# A nanobody against a Fis-like DNA-binding protein

The nanobody covers a surface of helices and loops near the C-terminus of its target, a putative Fis-like DNA-binding protein from Xanthomonadales. Leucines lie beside a glycine-containing turn, together with arginines and the acidic end of the chain.

Target sequence: MSAASAKPSTATSDCGDNALAQCVTQLVRRYLRDLDGNAADAELHDLVMRSAEAPLLREVLAWHGGNQSRAAATLGINRATLRKKLGQHGLD

Starting nanobody: DVQLVESGGGLVQAGGSLRLSCAASGFTFSSHWMYWGRQAPGKGREWVSFITNNGGATAYASSVKGRFTISRDNAKNTLYLQMNNLKPEDTALYYCAKDDDDSETGSLSWGQGTQVTVSS

Folding the sequences together gives this model.
Amino acid sequence: MSAASAKPSTATSDCGDNALAQCVTQLVRRYLRDLDGNAADAELHDLVMRSAEAPLLREVLAWHGGNQSRAAATLGINRATLRKKLGQHGLD
Amino acid sequence: DVQLVESGGGLVQAGGSLRLSCAASGFTFSSHWMYWGRQAPGKGREWVSFITNNGGATAYASSVKGRFTISRDNAKNTLYLQMNNLKPEDTALYYCAKDDDDSETGSLSWGQGTQVTVSS
Repeated sequence: MSAASAKPSTATSDCGDNALAQCVTQLVRRYLRDLDGNAADAELHDLVMRSAEAPLLREVLAWHGGNQSRAAATLGINRATLRKKLGQHGLD
Repeated sequence: DVQLVESGGGLVQAGGSLRLSCAASGFTFSSHWMYWGRQAPGKGREWVSFITNNGGATAYASSVKGRFTISRDNAKNTLYLQMNNLKPEDTALYYCAKDDDDSETGSLSWGQGTQVTVSS
């Protein structure tokens, strides 16, 4: 894996630098376009936020070997908040 | 008092399997994340795996991923480690541990360990 992939660069599966916002923008625009006349799911905000948060929590925890305090510090939240969020995602 | 008692270690040939158990008492087992660690001769203790309080998330050190499986039975207050395709480098004293709920340092409470020896 080269350092050159640190920037937003390409392809639908490669989200690169700054690319999280671009991925979300593109997917939401496509979602809204495809919704065309169908009933909107009122839970879109929650769905999107949960989809990003669960892998964030999982990866940071794995990096720290399950050390809740170090994972929480890396995430910028306290340990109690980390445990609450894990429960919300079924990762408790 | 908190007690963590590991068992199931032994001598096994390379490629074999063992299942470790950790009997827990003195705390509410289902409220705590549980961990396996190991210490090879002449080396420091290393993290092997963790499992969250209800088993919703697990993770493994890269050296054991795909070969070891952590699980828990909250009704029996027991933690398990299924070890498959064992290698000589897996030879170590294996410990279970629980998180310390009130610790901001991420400290763990460890058991006494069970010896696993893998012969080539």

Numbering runs sequentially along each chain and follows no antibody scheme. All structures and binding outcomes here are computed predictions, with nothing measured at the bench.

In the starting complex, the binder's Trp33, Tyr35, Trp47 and Phe50 cover the target's Leu61, Leu86 and Gly65–Gly66 turn. The binder's second complementarity-determining region (CDR2) meets the target's Leu91 and Asp92, while CDR3 reaches Gln68, Ser69, Arg79 and Arg83. Each mutant is made from, and compared with, the working design, meaning the best sequence up to that point.

## Thr52Tyr

With Thr52Tyr present, the binder's hold is predicted to loosen. Thr52 rests against the target's Asp92 and hydrogen-bonds to the backbone of Leu91 and Asp92. The mutant cannot be placed reliably, but a tyrosine ring is plausibly too bulky for such a close approach.

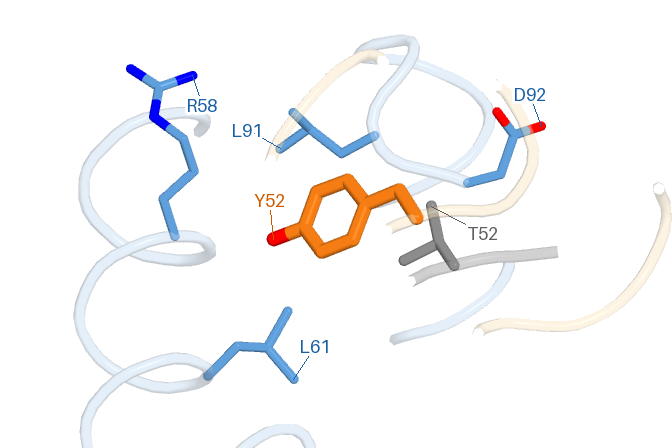
Thr52Tyr, with the old side chain gray, the new one orange, and target residues Arg58, Leu61, Leu91 and Asp92 blue. In every panel, a dashed line is a polar contact in that particular model; the description keeps to bonds found in a majority of the models.

## Asp100Ile

The expectation is that Asp100Ile weakens binding. Asp100, in CDR3, only grazes the target's Arg79, and the mutant's position on the target is uncertain, so the contacts leave the decline unexplained.

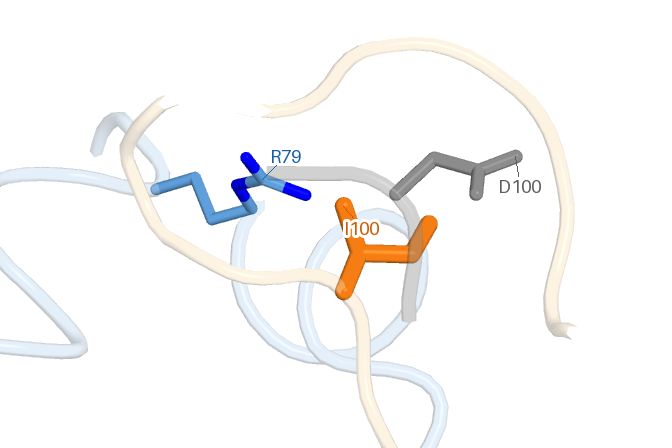
Asp100Ile beside the target's Arg79.

## Asn54Lys/Asp101Ala

With Asn54Lys/Asp101Ala in place, the binder is predicted to outbind the working design by a wide margin. In CDR2, Asn54's hydrogen bond to the target's Asp92 gives way to a lysine that lies against that residue and forms a salt bridge with it. In CDR3, position 101 loses its backbone hydrogen bond to the target's Arg79. Charge pairing is an attractive explanation, though this mutant alone cannot apportion credit. Both substitutions are carried forward.

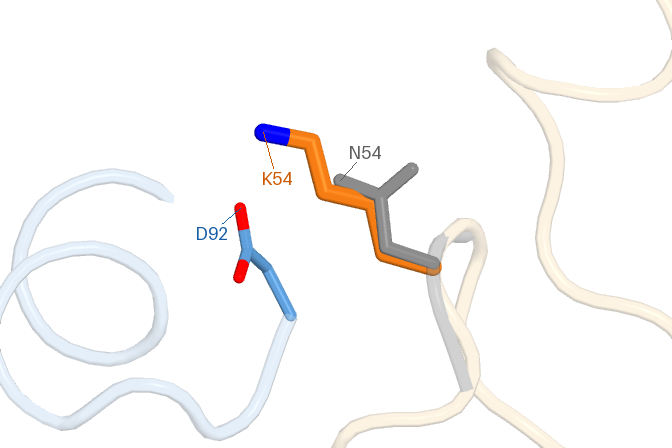
Asn54Lys beside the target's Asp92.

## Trp33Thr

For Trp33Thr, computed binding is lower. The CDR1 tryptophan spans the target's Leu61, Gly66, Gln68 and Leu86, whereas threonine merely brushes Gly66 and Gln68. The binder's Asp99 also loses its links to the target's Gln68 and Arg83. New contacts elsewhere apparently cannot make up for the broad indole ring.

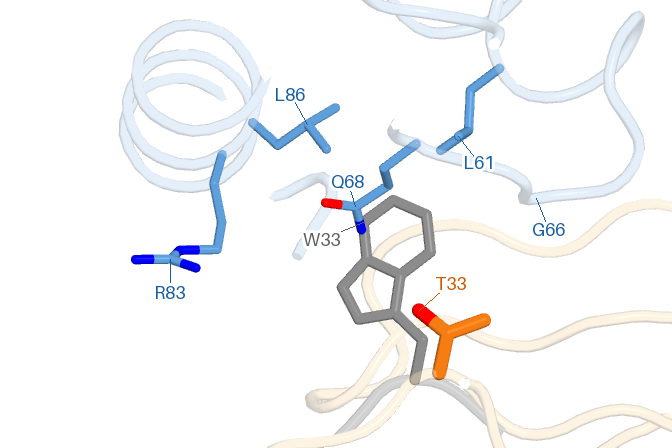
Trp33Thr among target residues Leu61, Gly66, Gln68, Arg83 and Leu86.

## Phe50Tyr/Glu104His

Predicted affinity for Phe50Tyr/Glu104His shows a decline from the working design. Tyrosine keeps phenylalanine's contacts with the target's Leu61, Gly65 and Gly66, while position 104 in CDR3 loses its backbone hydrogen bond to the target's Ser69. The cost could come from that loss or from placing a hydroxyl on a largely nonpolar patch.

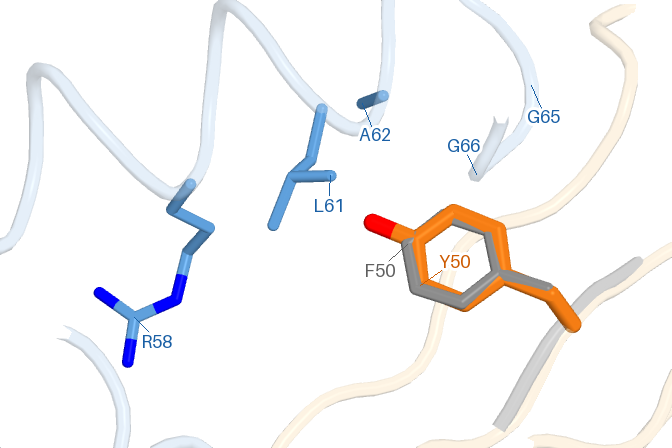
Phe50Tyr with target residues Arg58, Leu61, Ala62, Gly65 and Gly66.

## Ser31Lys/Gly55Pro

When Ser31Lys/Gly55Pro is present, the modelled hold loosens greatly. Ser31 in CDR1 makes a backbone hydrogen bond to the target's Arg83, but lysine finds no lasting partner. Proline in CDR2, like the glycine before it, scarcely reaches the target's Asp92. The target's Arg79 loses its salbridge partner, the binder's Asp99, and gains a backbone hydrogen bond from Ser103. Charge repulsion or a constrained CDR2 backbone could be responsible.

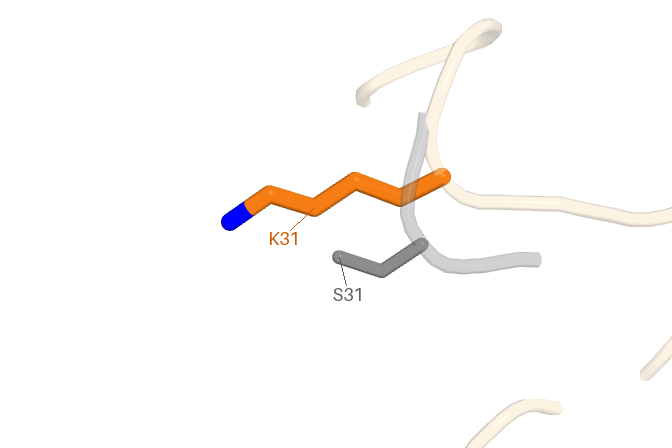
Ser31Lys, with no target residue near enough to be drawn.

## Tyr35Gln

Tyr35Gln is expected to weaken binding severely. Tyr35, in CDR1, lies against the target's Gly66 and hydrogen-bonds to its backbone. No dependable arrangement emerges for the mutant. Glutamine can also form hydrogen bonds, but it probably cannot replace a rigid ring lying on the backbone that glycine leaves exposed.

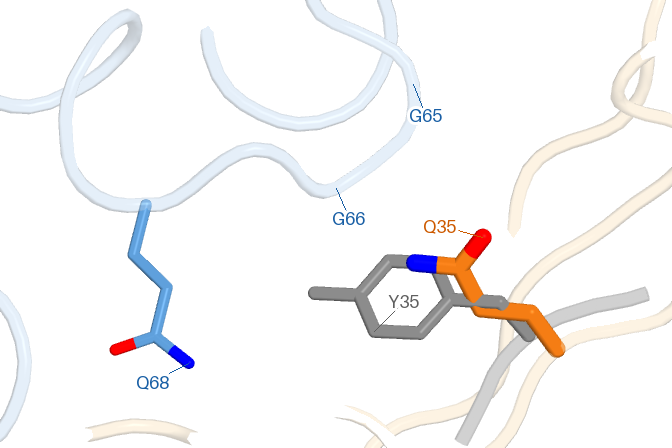
Tyr35Gln near the target's Gly65, Gly66 and Gln68.

## Gly55Tyr

With Gly55Tyr in place, the binder is predicted to fall far short of the working design. Where glycine hardly meets the target, tyrosine contacts Gly90 and Asp92 and makes a backbone hydrogen bond with the latter. However, the binder's Trp47, Thr52 and Gly56 lose hydrogen bonds to the target backbone at Gly65, Leu91 and Asp92, respectively. The new side chain seems to win its contacts by unseating others.

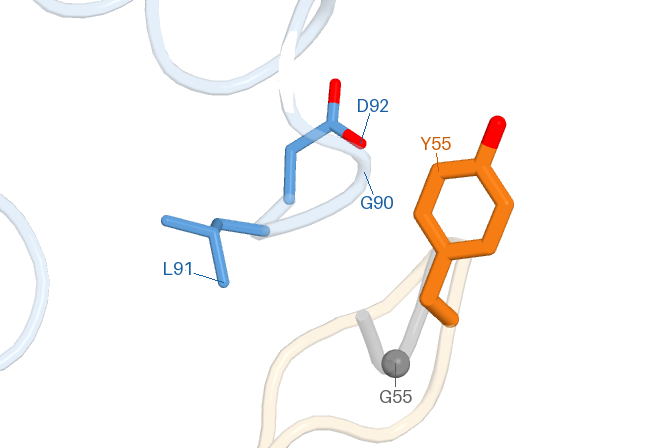
Gly55Tyr alongside the target's Gly90, Leu91 and Asp92.

## Lys54Asn/Asp99Ser

For Lys54Asn/Asp99Ser, predicted binding is much lower. The substitutions remove the charges that pair Lys54 with the target's Asp92, and Asp99 with its Arg79 and Arg83. Asp99 also hydrogen-bonds to the target's Gln68. Lost charge complementarity is the likely cause, although the mutant's geometry is uncertain and neither substitution is isolated.

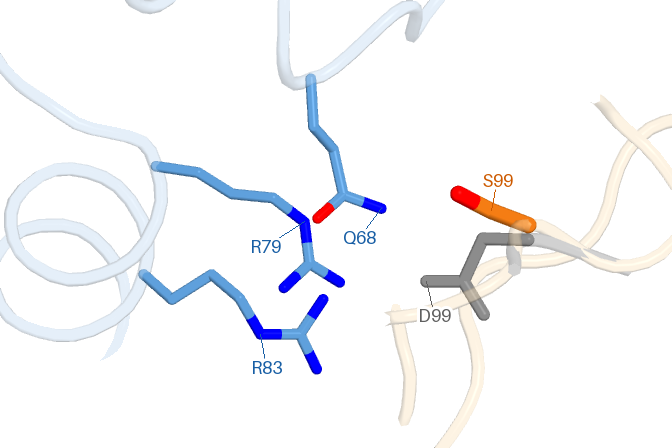
Asp99Ser, laid onto the earlier design's pose, with the target's Gln68, Arg79 and Arg83.

## Ala57Phe

The computed affinity of Ala57Phe improves on the working design. Ala57, in CDR2, touches the target's Leu91 and shares a backbone hydrogen bond with it. Phenylalanine gives up that bond but reaches Arg58 and Leu61 as well as Leu91. Its ring probably helps by burying nonpolar surface between the target's helix and tail. The substitution joins the working design.

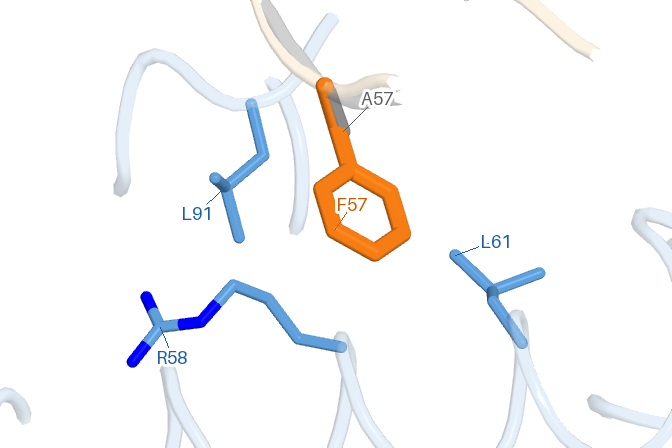
Ala57Phe among the target's Arg58, Leu61 and Leu91.

## Ala101Asp

With Ala101Asp present, the predicted hold stays about the same. In the current complex Ala101 makes a backbone hydrogen bond to the target's Arg79. The restored aspartate only skims that residue, while the binder's Ser103 gains a backbone hydrogen bond to the target's Ser69. This neutral reversal suggests that Asn54Lys supplies most of the earlier paired gain. Alanine is retained.

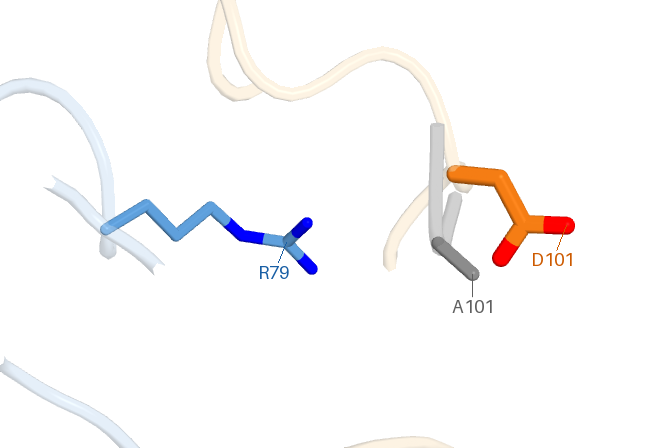
Ala101Asp beside the target's Arg79.

## Thr52Trp

The prediction is that Thr52Trp greatly weakens binding. It removes the hydroxyl-bearing side chain that sits by the backbone of the target's Leu91 and Asp92, and no trustworthy complex results. Together with the tyrosine mutant, this suggests that the site has little room for a ring.

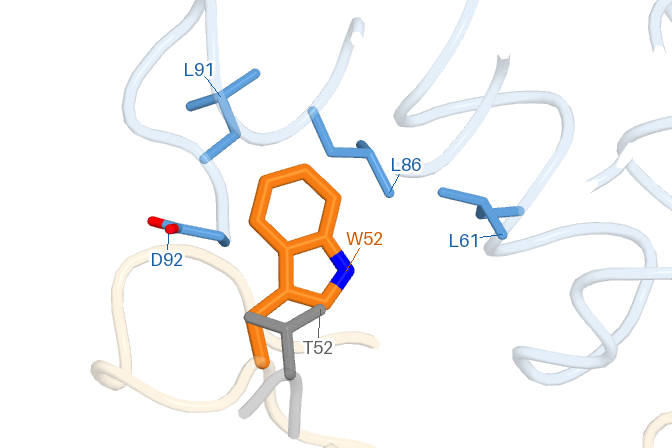
Thr52Trp with target residues Leu61, Leu86, Leu91 and Asp92.

## Phe50Leu

Carrying Phe50Leu, the binder is modelled as far weaker than the working design. Leucine keeps contact with the target's Gly66 but loses Leu61 and Gly65, and the binder's Ser31 no longer bonds to the target's Arg83. Hydrophobicity alone appears insufficient without the reach and flat face of the ring.

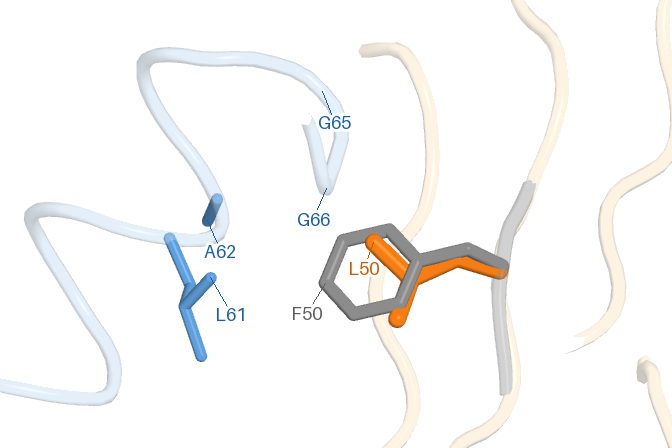
Phe50Leu facing the target's Leu61, Ala62, Gly65 and Gly66.

## Phe50His/Glu104Tyr

For Phe50His/Glu104Tyr, computed binding is far lower. A smaller, more polar ring replaces the phenylalanine over the target's Leu61 and glycine turn, and tyrosine replaces the glutamate whose backbone bonds to the target's Ser69. The new contacts cannot be assigned with confidence, and either substitution could be at fault.

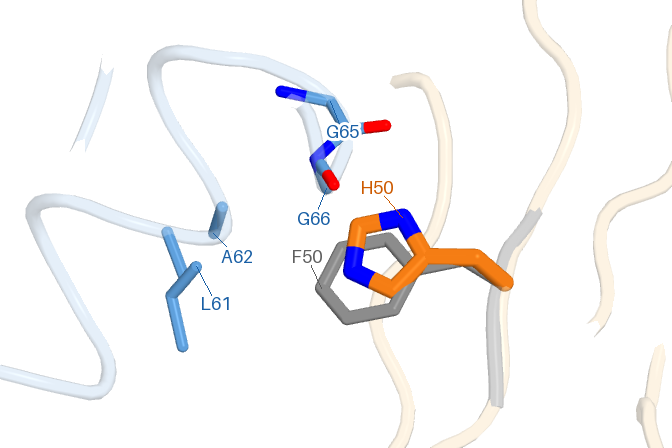
Phe50His, laid onto the earlier design's pose, with the target's Leu61, Ala62, Gly65 and Gly66.

## Thr105Asp

Predicted affinity for Thr105Asp shows no real departure from the working design. Thr105, in CDR3, lightly touches the target's Asn67 and Ser69, and aspartate adds a backbone hydrogen bond to Asn67. Such a peripheral bond may simply replace one to water. Threonine stays.

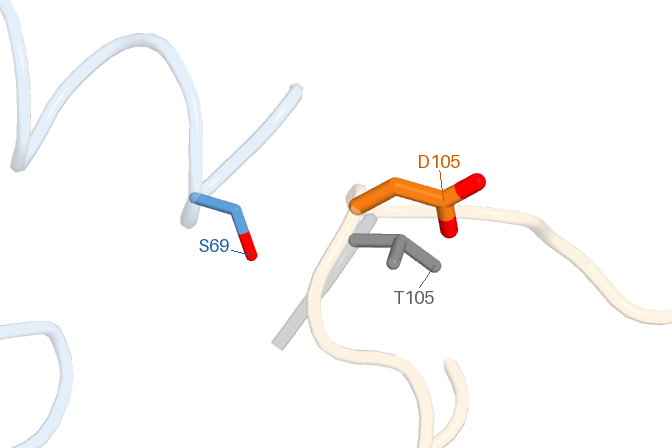
Thr105Asp near the target's Ser69.

## Asp100Leu

With Asp100Leu present, the binder's grip is expected to hold steady. Both residues bond to the target's Arg79 through their backbone, so the side-chain charge seems dispensable. The earlier decline with isoleucine may reflect its branching close to the backbone, or the different sequence around it. Aspartate is kept.

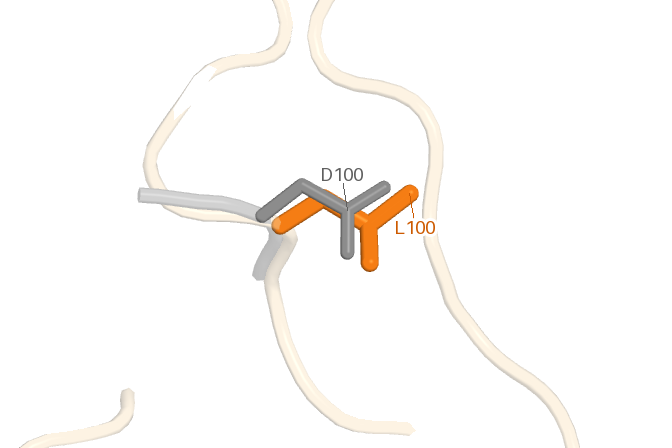
Asp100Leu, with no target residue close enough to be shown.

## Asn53Tyr/Gly55His

Asn53Tyr/Gly55His is predicted to weaken binding sharply. Asn53 rests against the target's Asp92, which tyrosine hardly reaches. His55 gains contact with the target's Gly90 and hydrogen bonds to Asp92, and the binder's Trp33 and Trp47 add some packing. Yet Lys54 loses its salt bridge, and Ser31 and Thr52 lose hydrogen bonds to the target's Arg83 and Leu91, respectively. CDR2 again seems disturbed, though neither substitution can be blamed alone.

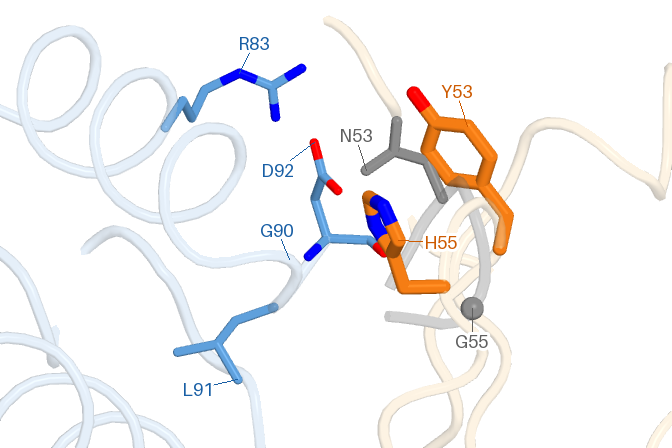
Gly55His and Asn53Tyr with target residues Arg83, Gly90, Leu91 and Asp92.

## The final design

The best design of the series carries Asn54Lys/Ala57Phe/Asp101Ala. Its predicted binding is far better than that of the starting nanobody, and its interface is modelled with moderate confidence.

Final sequence: DVQLVESGGGLVQAGGSLRLSCAASGFTFSSHWMYWGRQAPGKGREWVSFITNKGGFTAYASSVKGRFTISRDNAKNTLYLQMNNLKPEDTALYYCAKDDADSETGSLSWGQGTQVTVSS

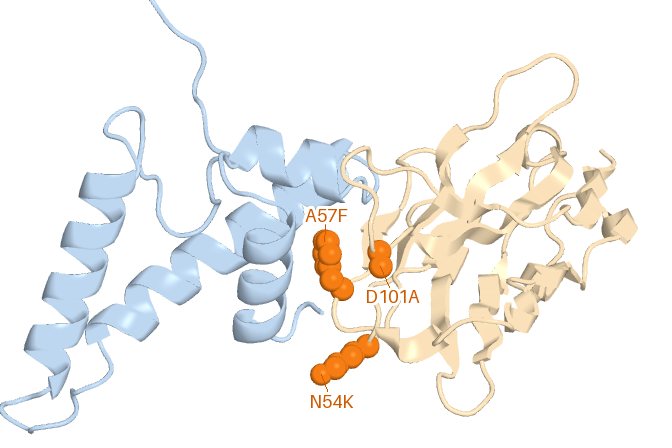
The final complex, with the target pale blue, the binder pale orange and the side chains that differ from the start as orange spheres.

## What the target wants from a binder

The predictions favor aromatic cover for the target's leucines and glycine turn, supplied by the binder's Trp33, Tyr35, Phe50 and Phe57. Framework Trp47 also contacts the turn, but is not varied here. Around this core they favor complementary charges: Lys54 facing the target's Asp92 and, on less direct evidence, Asp99 facing its Arg79 and Arg83.

Beside the target's tail, the predictions favor small residues, with threonine at binder position 52 and glycine at 55. CDR3 positions 100, 101 and 105, which engage mainly through their backbone, tolerate some change. The substitutions to avoid are those that shrink the core aromatics, remove the salt bridges or add bulk at 52 or 55, even when the new side chain makes contacts of its own.